# A nanobody against a charged hairpin of a Luteitalea protein

The site on this target, an extracellular endo-alpha-(1->5)-L-arabinanase C-terminal domain-containing protein from Luteitalea, poses an awkward chemical problem. A hairpin presents glutamates, an arginine and a proline beside a glycine-rich turn, and a neighbouring loop adds more charge and exposed backbone. A binder has to cover what nonpolar surface there is while compensating the polar groups for the water they lose.

The target sequence is: MRQKLSMIAAVLAFAVASLHAADVTGKWTAQVAGRDGQTREQTFTLKADGEKLTGTTSGMQGGADVEIKDGTVKGDDIAFTVVRSFQGQEVKILYKGKVSAGEIKFTSQREGGEPREFTAKRVTS

The starting nanobody, a VHH of 119 residues, is: QVQLQESGGGLVQAGGSLRLSCAASGTIGTIIYAGWYRQAPGKQREWVAGILSSGSLYYADFVKGRFTISRDNAKNTVFLQMNSLKPEDTAVYYCNRRYTANGQYFSPWGKGTQVTVSS

Structure prediction before any mutation:
């Protein structure tokens, strides 16, 4: 009966989905180039719960961590928004990432601004 | 750091087309990004279009469907094809390239090329 084997396949598909959720959950670090030609560390603490992504990213220049907003997980693709306050003005930054083993390849883009690419690595300590 | 030179600007009637070029002198190193920006008199410089090292293309909302960014890596040149031009596209257009060389990050700007669209 091939229908009984489809129950096993559904269980395996559920397990694969859980592995993808676990793959993005954790701490990640990236070196991101600034305008002054120096790289600075940006960190992400992410938690996947099904298709919902929550977490924080590092603040600027020793500031407090900032909560991500509107986070989603779809397969290996993640997306979220970070709102930062600069000189009294809110700036929305859209992040899109492709998750793989030990890496997230990010693109970030401010509203009306150019995109940036960088790679985050999983923190394994 | 390399020098950038834009060309291809000029005067054109509304609805017309122009193709901008941005040539780079010297060796760029590891390319990260190339983009076009514009600045009208009395306004802040605004982003128009960009191309990442991956080849992914990005456009500002106001450009949608009218402009196309492209590049020729063998000639270290980036292009902006501008179609269906409007008077509000009148500005100085600047090229920006971003790259690393010898572990350092560079983001030079060109001198700009004037685009004037008459009604």
């Amino acid at each position: 009966m091939r229908q009984k084997l489809s129950m096993i396949a559904a269980v395996l598909a559920f397990a694969v989905a859980s592995l993808h959720a676990a793959d993005v959950t954790g701490k990640w670090t990236a070196q991101v180039a600034g305008r002054d030609g120096q790289t600075r560390e940006q960190t992400f603490t992410l938690k996947a719960d099904g298709e919902k992504l929550t977490g924080t990213t590092s603040g600027m220049q020793g500031g407090a961590d900032v909560e991500i907003k509107d986070g989603t997980v779809k397969g290996d693709d993640i997306a979220f928004t970070v709102v930062r306050s600069f000189q009294g003005q809110e700036v929305k930054i859209l992040y899109k990432g492709k998750v793989s083993a030990g890496e997230i390849k990010f693109t970030s883009q401010r509203e009306g601004g150019e995109p940036r690419e960088f790679t985050a690595k999983r923190v394994t300590s | 750091q390399v020098q950038l030179q834009e060309s291809g600007g000029g005067l054109v009637q509304a609805g017309g087309s122009l193709r901008l070029s941005c040539a780079a002198s010297g060796t760029i190193g590891t390319i990260i990004y190339a983009g076009w920006y514009r600045q009208a008199p009395g306004k802040q410089r605004e982003w128009v279009a960009g191309i990442l090292s991956s080849g992914s293309l990005y456009y500002a909302d106001f450009v949608k469907g009218r402009f196309t960014i492209s590049r020729d890596n063998a000639k270290n040149t980036v292009f902006l094809q501008m179609n269906s031009l409007k008077p509000e596209d009148t500005a100085v257009y600047y090229c920006n390239r971003r790259y690393t060389a010898n572990g350092q990050y560079f983001s030079p700007w060109g001198k700009g090329t004037q685009v004037t669209v008459s009604s």

Numbering is sequential along each chain and follows no antibody scheme. Every structure and outcome here is computed, and none is measured.

In the starting model, the binder's Y33 in CDR1 and framework W47 lie against target E114 and P115, with W47 also covering G113. Target E114 takes a hydrogen bond from framework Y37 and a salt bridge from R98 in CDR3. From CDR2, L52 and Y58 flank target P115, while S53 and S54 hydrogen-bond to target E117. Y105 in CDR3 reaches across to target A33 and G37. Each candidate is made from, and compared with, the best design so far, which I call the parent sequence.

## CDR2 and the rim of CDR3

The candidate L52F/Y58W ranks far lower than the starting design. In the parent sequence, L52 rests on target P115 and E117, and Y58 shares the proline. With both enlarged, the nanobody can no longer be placed reliably. Crowding is a reasonable inference, though either substitution could be responsible.

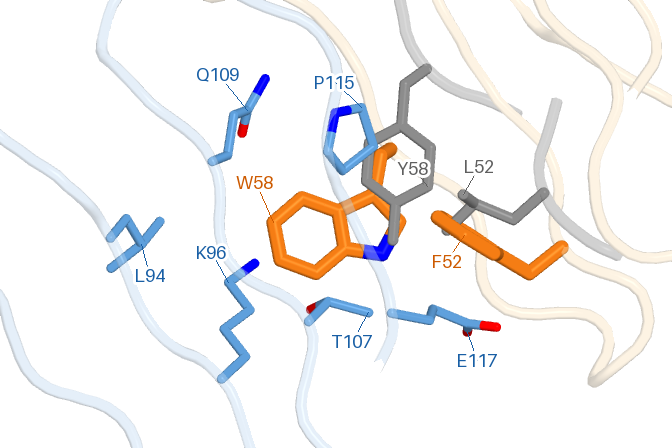
L52F/Y58W near target T107, Q109, P115 and E117, with old side chains in gray, new ones in orange and target residues in blue. The close-ups each come from a single predicted structure, whose polar contacts are dashed; some don't hold up in repeat predictions, and the text doesn't count them.

Going smaller with L52T/Y58L is also far inferior by the score. No dependable binding mode emerges, so there are no new contacts to inspect. Threonine has less nonpolar reach than leucine, and leucine lacks tyrosine's flat face, so the pair may leave target P115 poorly covered.

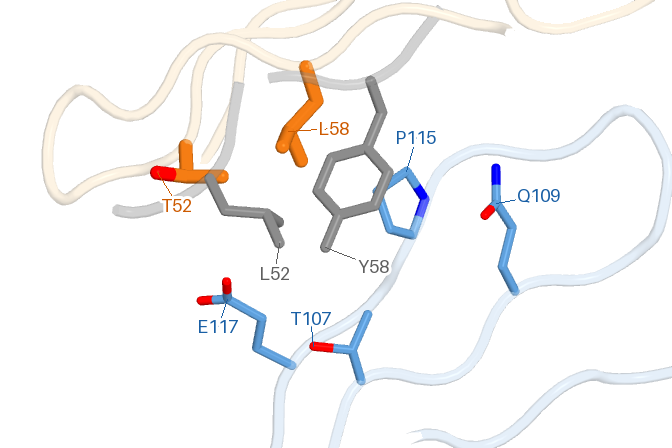
L52T/Y58L beside target T107, Q109, P115 and E117.

In CDR3, T100Y is expected to help, and it joins the parent sequence. The threonine has no consistent partner on the target, whereas the tyrosine just grazes target T39. A longer side chain may extend the rim of the interface, but so light a contact hardly explains the gain.

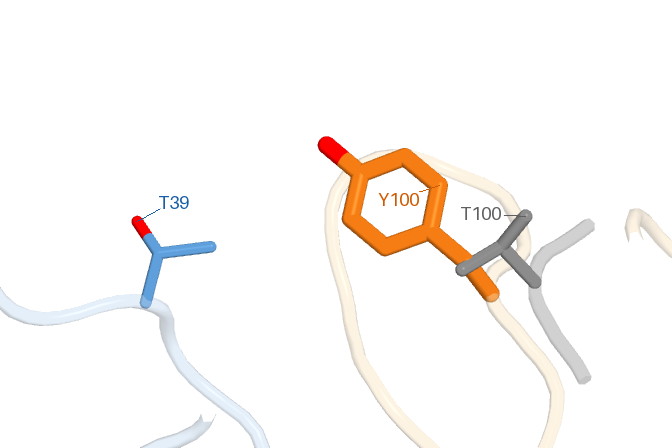
T100Y with target T39.

L52E/S54T ranks far below this new parent sequence. The leucine's packing on target P115 and E117 and the serine's hydrogen bond to E117 give way to an uncertain placement. A carboxylate introduced beside E117 would probably be repelled, although the threonine's extra methyl group may contribute too.

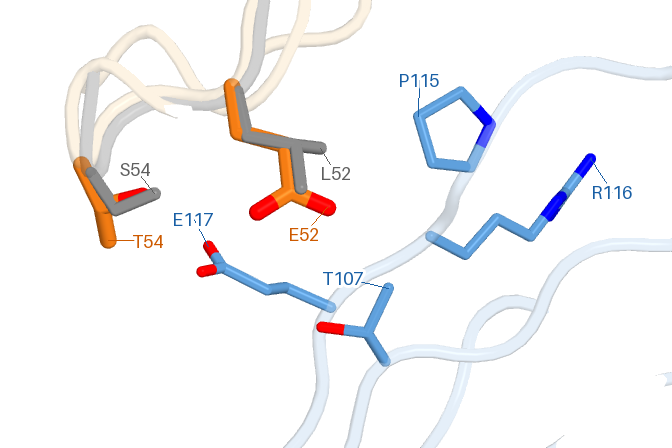
L52E/S54T laid onto the earlier design's pose, with target T107, P115, R116 and E117.

## Around the target's proline

L52P/Y58Q is expected to hurt. P52 leaves target P115 and only brushes E117. Q58 keeps the proline contact and hydrogen-bonds to target E117, but lacks the contact with target T107 that Y58 makes in the current parent sequence. The nanobody shifts: its W47 gains a backbone hydrogen bond with target G112, its Y105 trades target A33 for D36, and its Y33 comes off P115. The new hydrogen bonds apparently do not repay the lost packing.

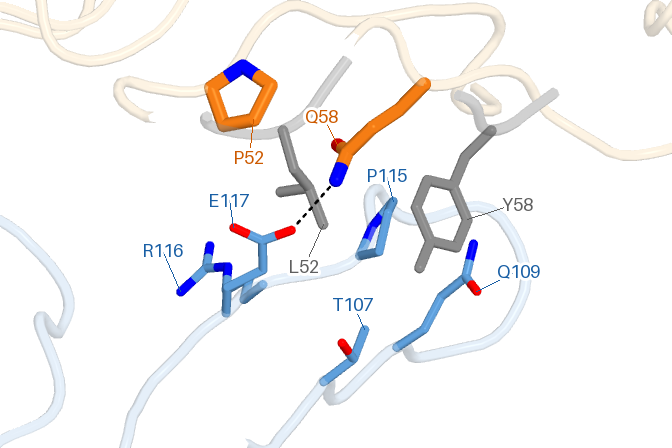
L52P/Y58Q among target T107, Q109, P115, R116 and E117.

With Y33F/Y105V, the candidate ranks far lower. F33 stays on target E114 but loses P115. In the parent sequence, Y105 lies against target A33 and T39 and pairs its backbone with that of G37, whereas valine merely rests on G37. The pose moves, and binder Y58 picks up a hydrogen bond to target E117. Packing thins in separate parts of the interface, and both losses may matter.

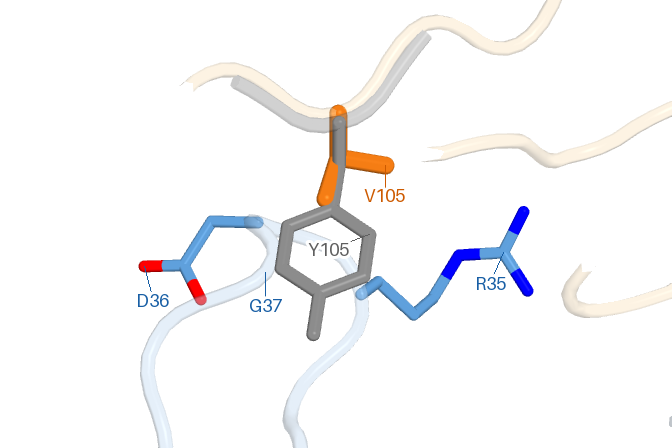
Y105V near target R35, D36 and G37, with the old binder laid onto the new pose.

S54Y/Y58V is expected to hurt badly. S54 had offered target E117 a small hydroxyl, and Y58 had spanned target T107 and P115, but this candidate finds no trustworthy pose. A bulky ring may not fit the serine's place, and valine may be too short to replace the tyrosine.

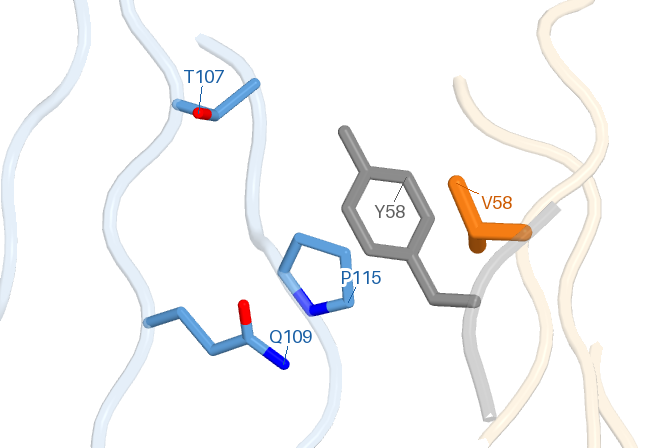
Y58V facing target T107, Q109 and P115.

By the score, Y33T/L52E is far inferior. Both original side chains border target P115, and without them the model cannot settle on a binding mode. Shortening residue 33 presumably uncovers the proline, while E52 again brings negative charge towards target E117. Their separate costs are unknown.

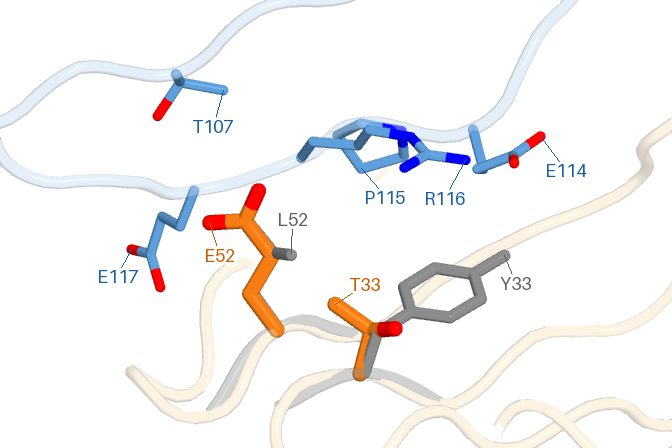
Y33T/L52E laid onto the earlier design's pose, with target T107, E114, P115, R116 and E117.

The candidate Y33Q/Y58F ranks lower. In place of the tyrosine's packing, Q33 hydrogen-bonds to target E114 and to the backbone of P115 and E117. F58 holds target P115 but not T107. Elsewhere, binder Y37 gains packing against E114, the S53 backbone bonds to E117, and Y105 bonds to the backbone of target Q31. This looks like a richer interface, but exposed hydrogen bonds largely replace bonds to water and may be worth less than a ring lying on the proline.

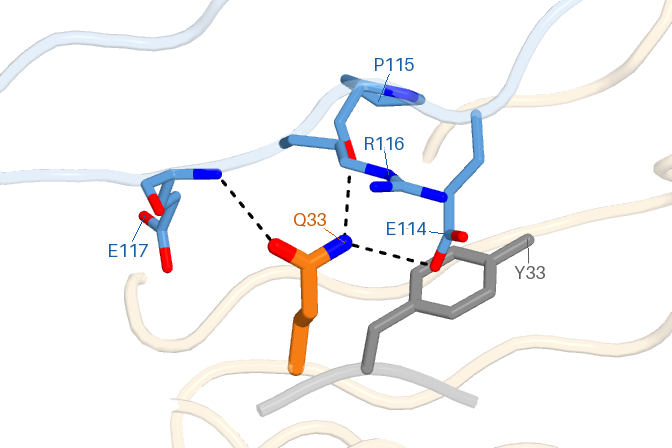
Y33Q alongside target E114, P115, R116 and E117.

On its own, Y58K is inferior by the score. Lysine still touches target P115 but gives up T107. As the nanobody shifts, its W47 gains the backbone bond with target G112 and its Y33 slips off P115. Although the hairpin carries glutamates, the lysine forms no salt bridge, which suggests that a ring is more useful here than a positive charge.

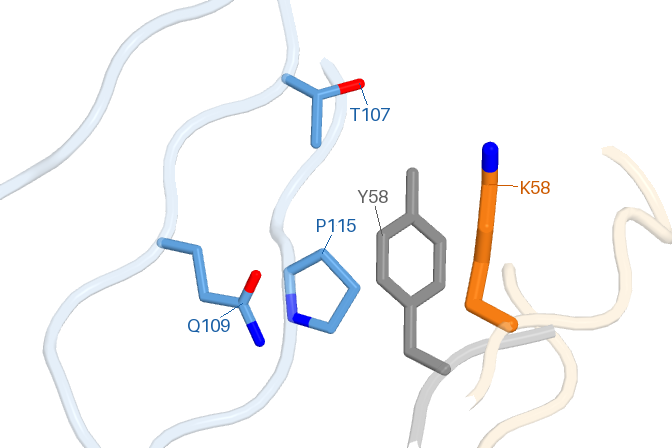
Y58K near target T107, Q109 and P115.

## Along the hairpin's exposed edge

S53R leaves the ranking about level, so the parent sequence stays as it is. The serine's hydrogen bond to target E117 dwindles to a glancing contact, while binder L52 gains packing against target R116. These changes may offset each other, or the serine's bond may simply be worth little. The arginine makes no salt bridge with the nearby glutamate.

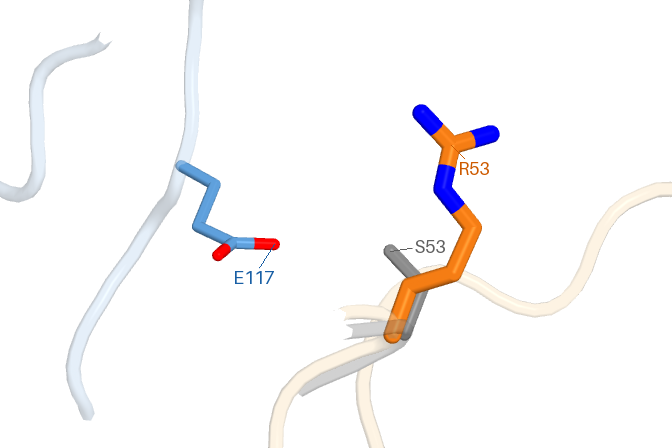
S53R with target E117.

Taken alone, Y33F ranks lower. Phenylalanine lies on target E114 and P115 just as tyrosine does, so the contacts do not explain the loss. The hydroxyl may suit these polar surroundings without forming a persistent bond. The drop is smaller than for Y33F/Y105V, which suggests that the valine adds a cost of its own there.

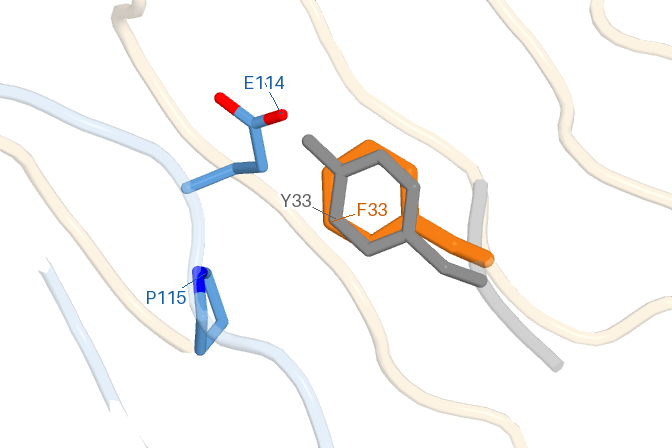
Y33F against target E114 and P115.

Together, S53R/Y58F are superior by the score, and both pass into the parent sequence. F58 keeps the tyrosine's contacts with target T107 and P115. The backbones of binder R53 and S54 now hydrogen-bond to target E117, and L52 reaches target R116. Because S53R alone is neutral, the difference lies with Y58F, at least when arginine is present. Perhaps the less polar ring lets CDR2 sit more snugly. If so, the earlier loss with Y33Q/Y58F could reflect the glutamine or the absence of R53.

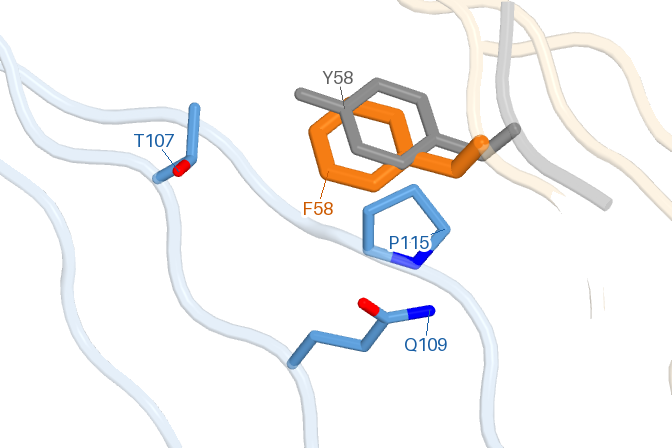
Y58F beside target T107, Q109 and P115.

## CDR3 and CDR2 on either side of the site

S54T/Y105I ranks far lower than the updated parent sequence. S54 had bonded to target E117 through both backbone and side chain, whereas T54 scarcely reaches it. Binder R53 also loses its backbone bond to E117, and L52 loses target R116. Across the site, I105 only skims target A33 and G37, where the tyrosine had packed. Both new residues branch at the beta carbon, which may hinder a close approach, but the blame cannot be divided.

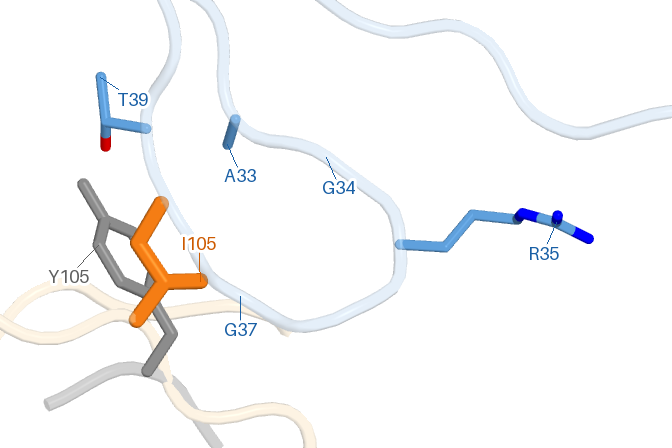
Y105I near target A33, G34, R35, G37 and T39.

The candidate R98K/S107A ranks higher and becomes the parent sequence. R98 had formed a salt bridge with target E114 while sitting near the like charge of target R116, and lysine keeps the bridge without that close approach. A107 gives up the serine's faint contact with target R35. Meanwhile, binder Y100 gains a hydrogen bond to the backbone of target G37, and Y105 exchanges target A33 for D36. Relief of repulsion is an attractive explanation, though neither substitution is tested alone.

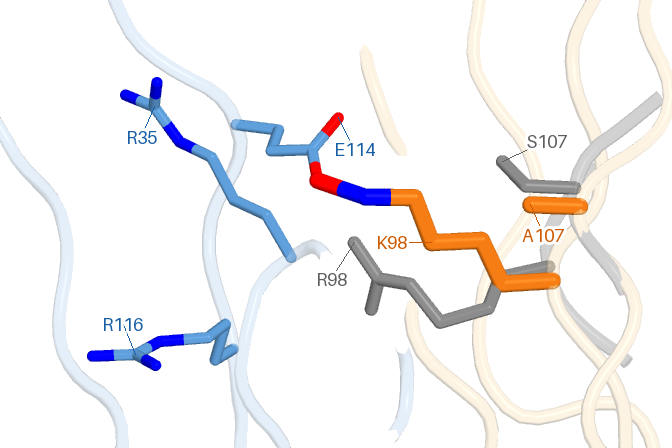
R98K/S107A with target R35, E114 and R116.

Restoring the hydroxyl with F58Y is expected to hurt, so phenylalanine stays. The tyrosine retains target P115 but loses T107. Since tyrosine does reach T107 in an earlier parent sequence, that loss is probably only part of the explanation. Still, this isolated substitution supports a preference for the plain ring in this background.

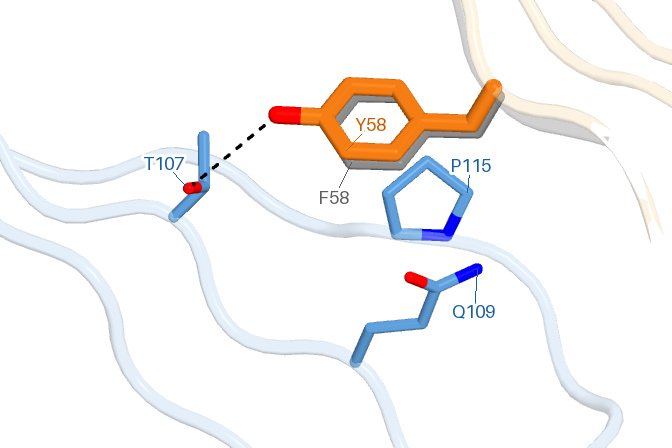
F58Y next to target T107, Q109 and P115.

## The interface as a whole

The best design carries S53R/Y58F/R98K/T100Y/S107A. It ranks far higher than the start, and its interface is predicted with confidence.

Its sequence is: QVQLQESGGGLVQAGGSLRLSCAASGTIGTIIYAGWYRQAPGKQREWVAGILRSGSLFYADFVKGRFTISRDNAKNTVFLQMNSLKPEDTAVYYCNRKYYANGQYFAPWGKGTQVTVSS

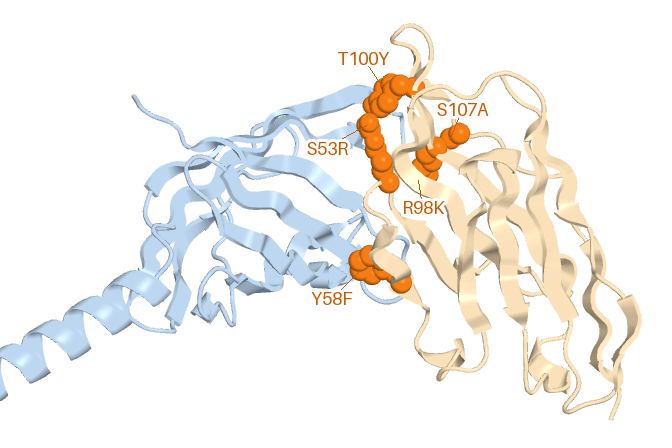
The whole final complex, with the target in pale blue, the binder in pale orange and the side chains that differ from the start as orange spheres.

The predictions favor a binder that surrounds target P115 with Y33, W47, L52 and F58. Tyrosine is preferred at position 33, and phenylalanine at 58 when R53 is present. Leucine is the safest choice at 52, although its replacements all come paired with other substitutions. Target E114 is met by binder Y37 and a positive charge at 98, with lysine favored in company with A107. The case for Y37 and W47 rests on modelled contacts alone, as neither is varied.

At target E117, the models favor a small serine at 54 and hydrogen bonds from the CDR2 backbone, while position 53 tolerates serine or arginine. Beside target G37, they favor tyrosines at 100 and 105. They argue against an acid at 52, lysine at 58, beta-branched replacements at 54 or 105, and giving up packing around the proline for extra hydrogen bonds.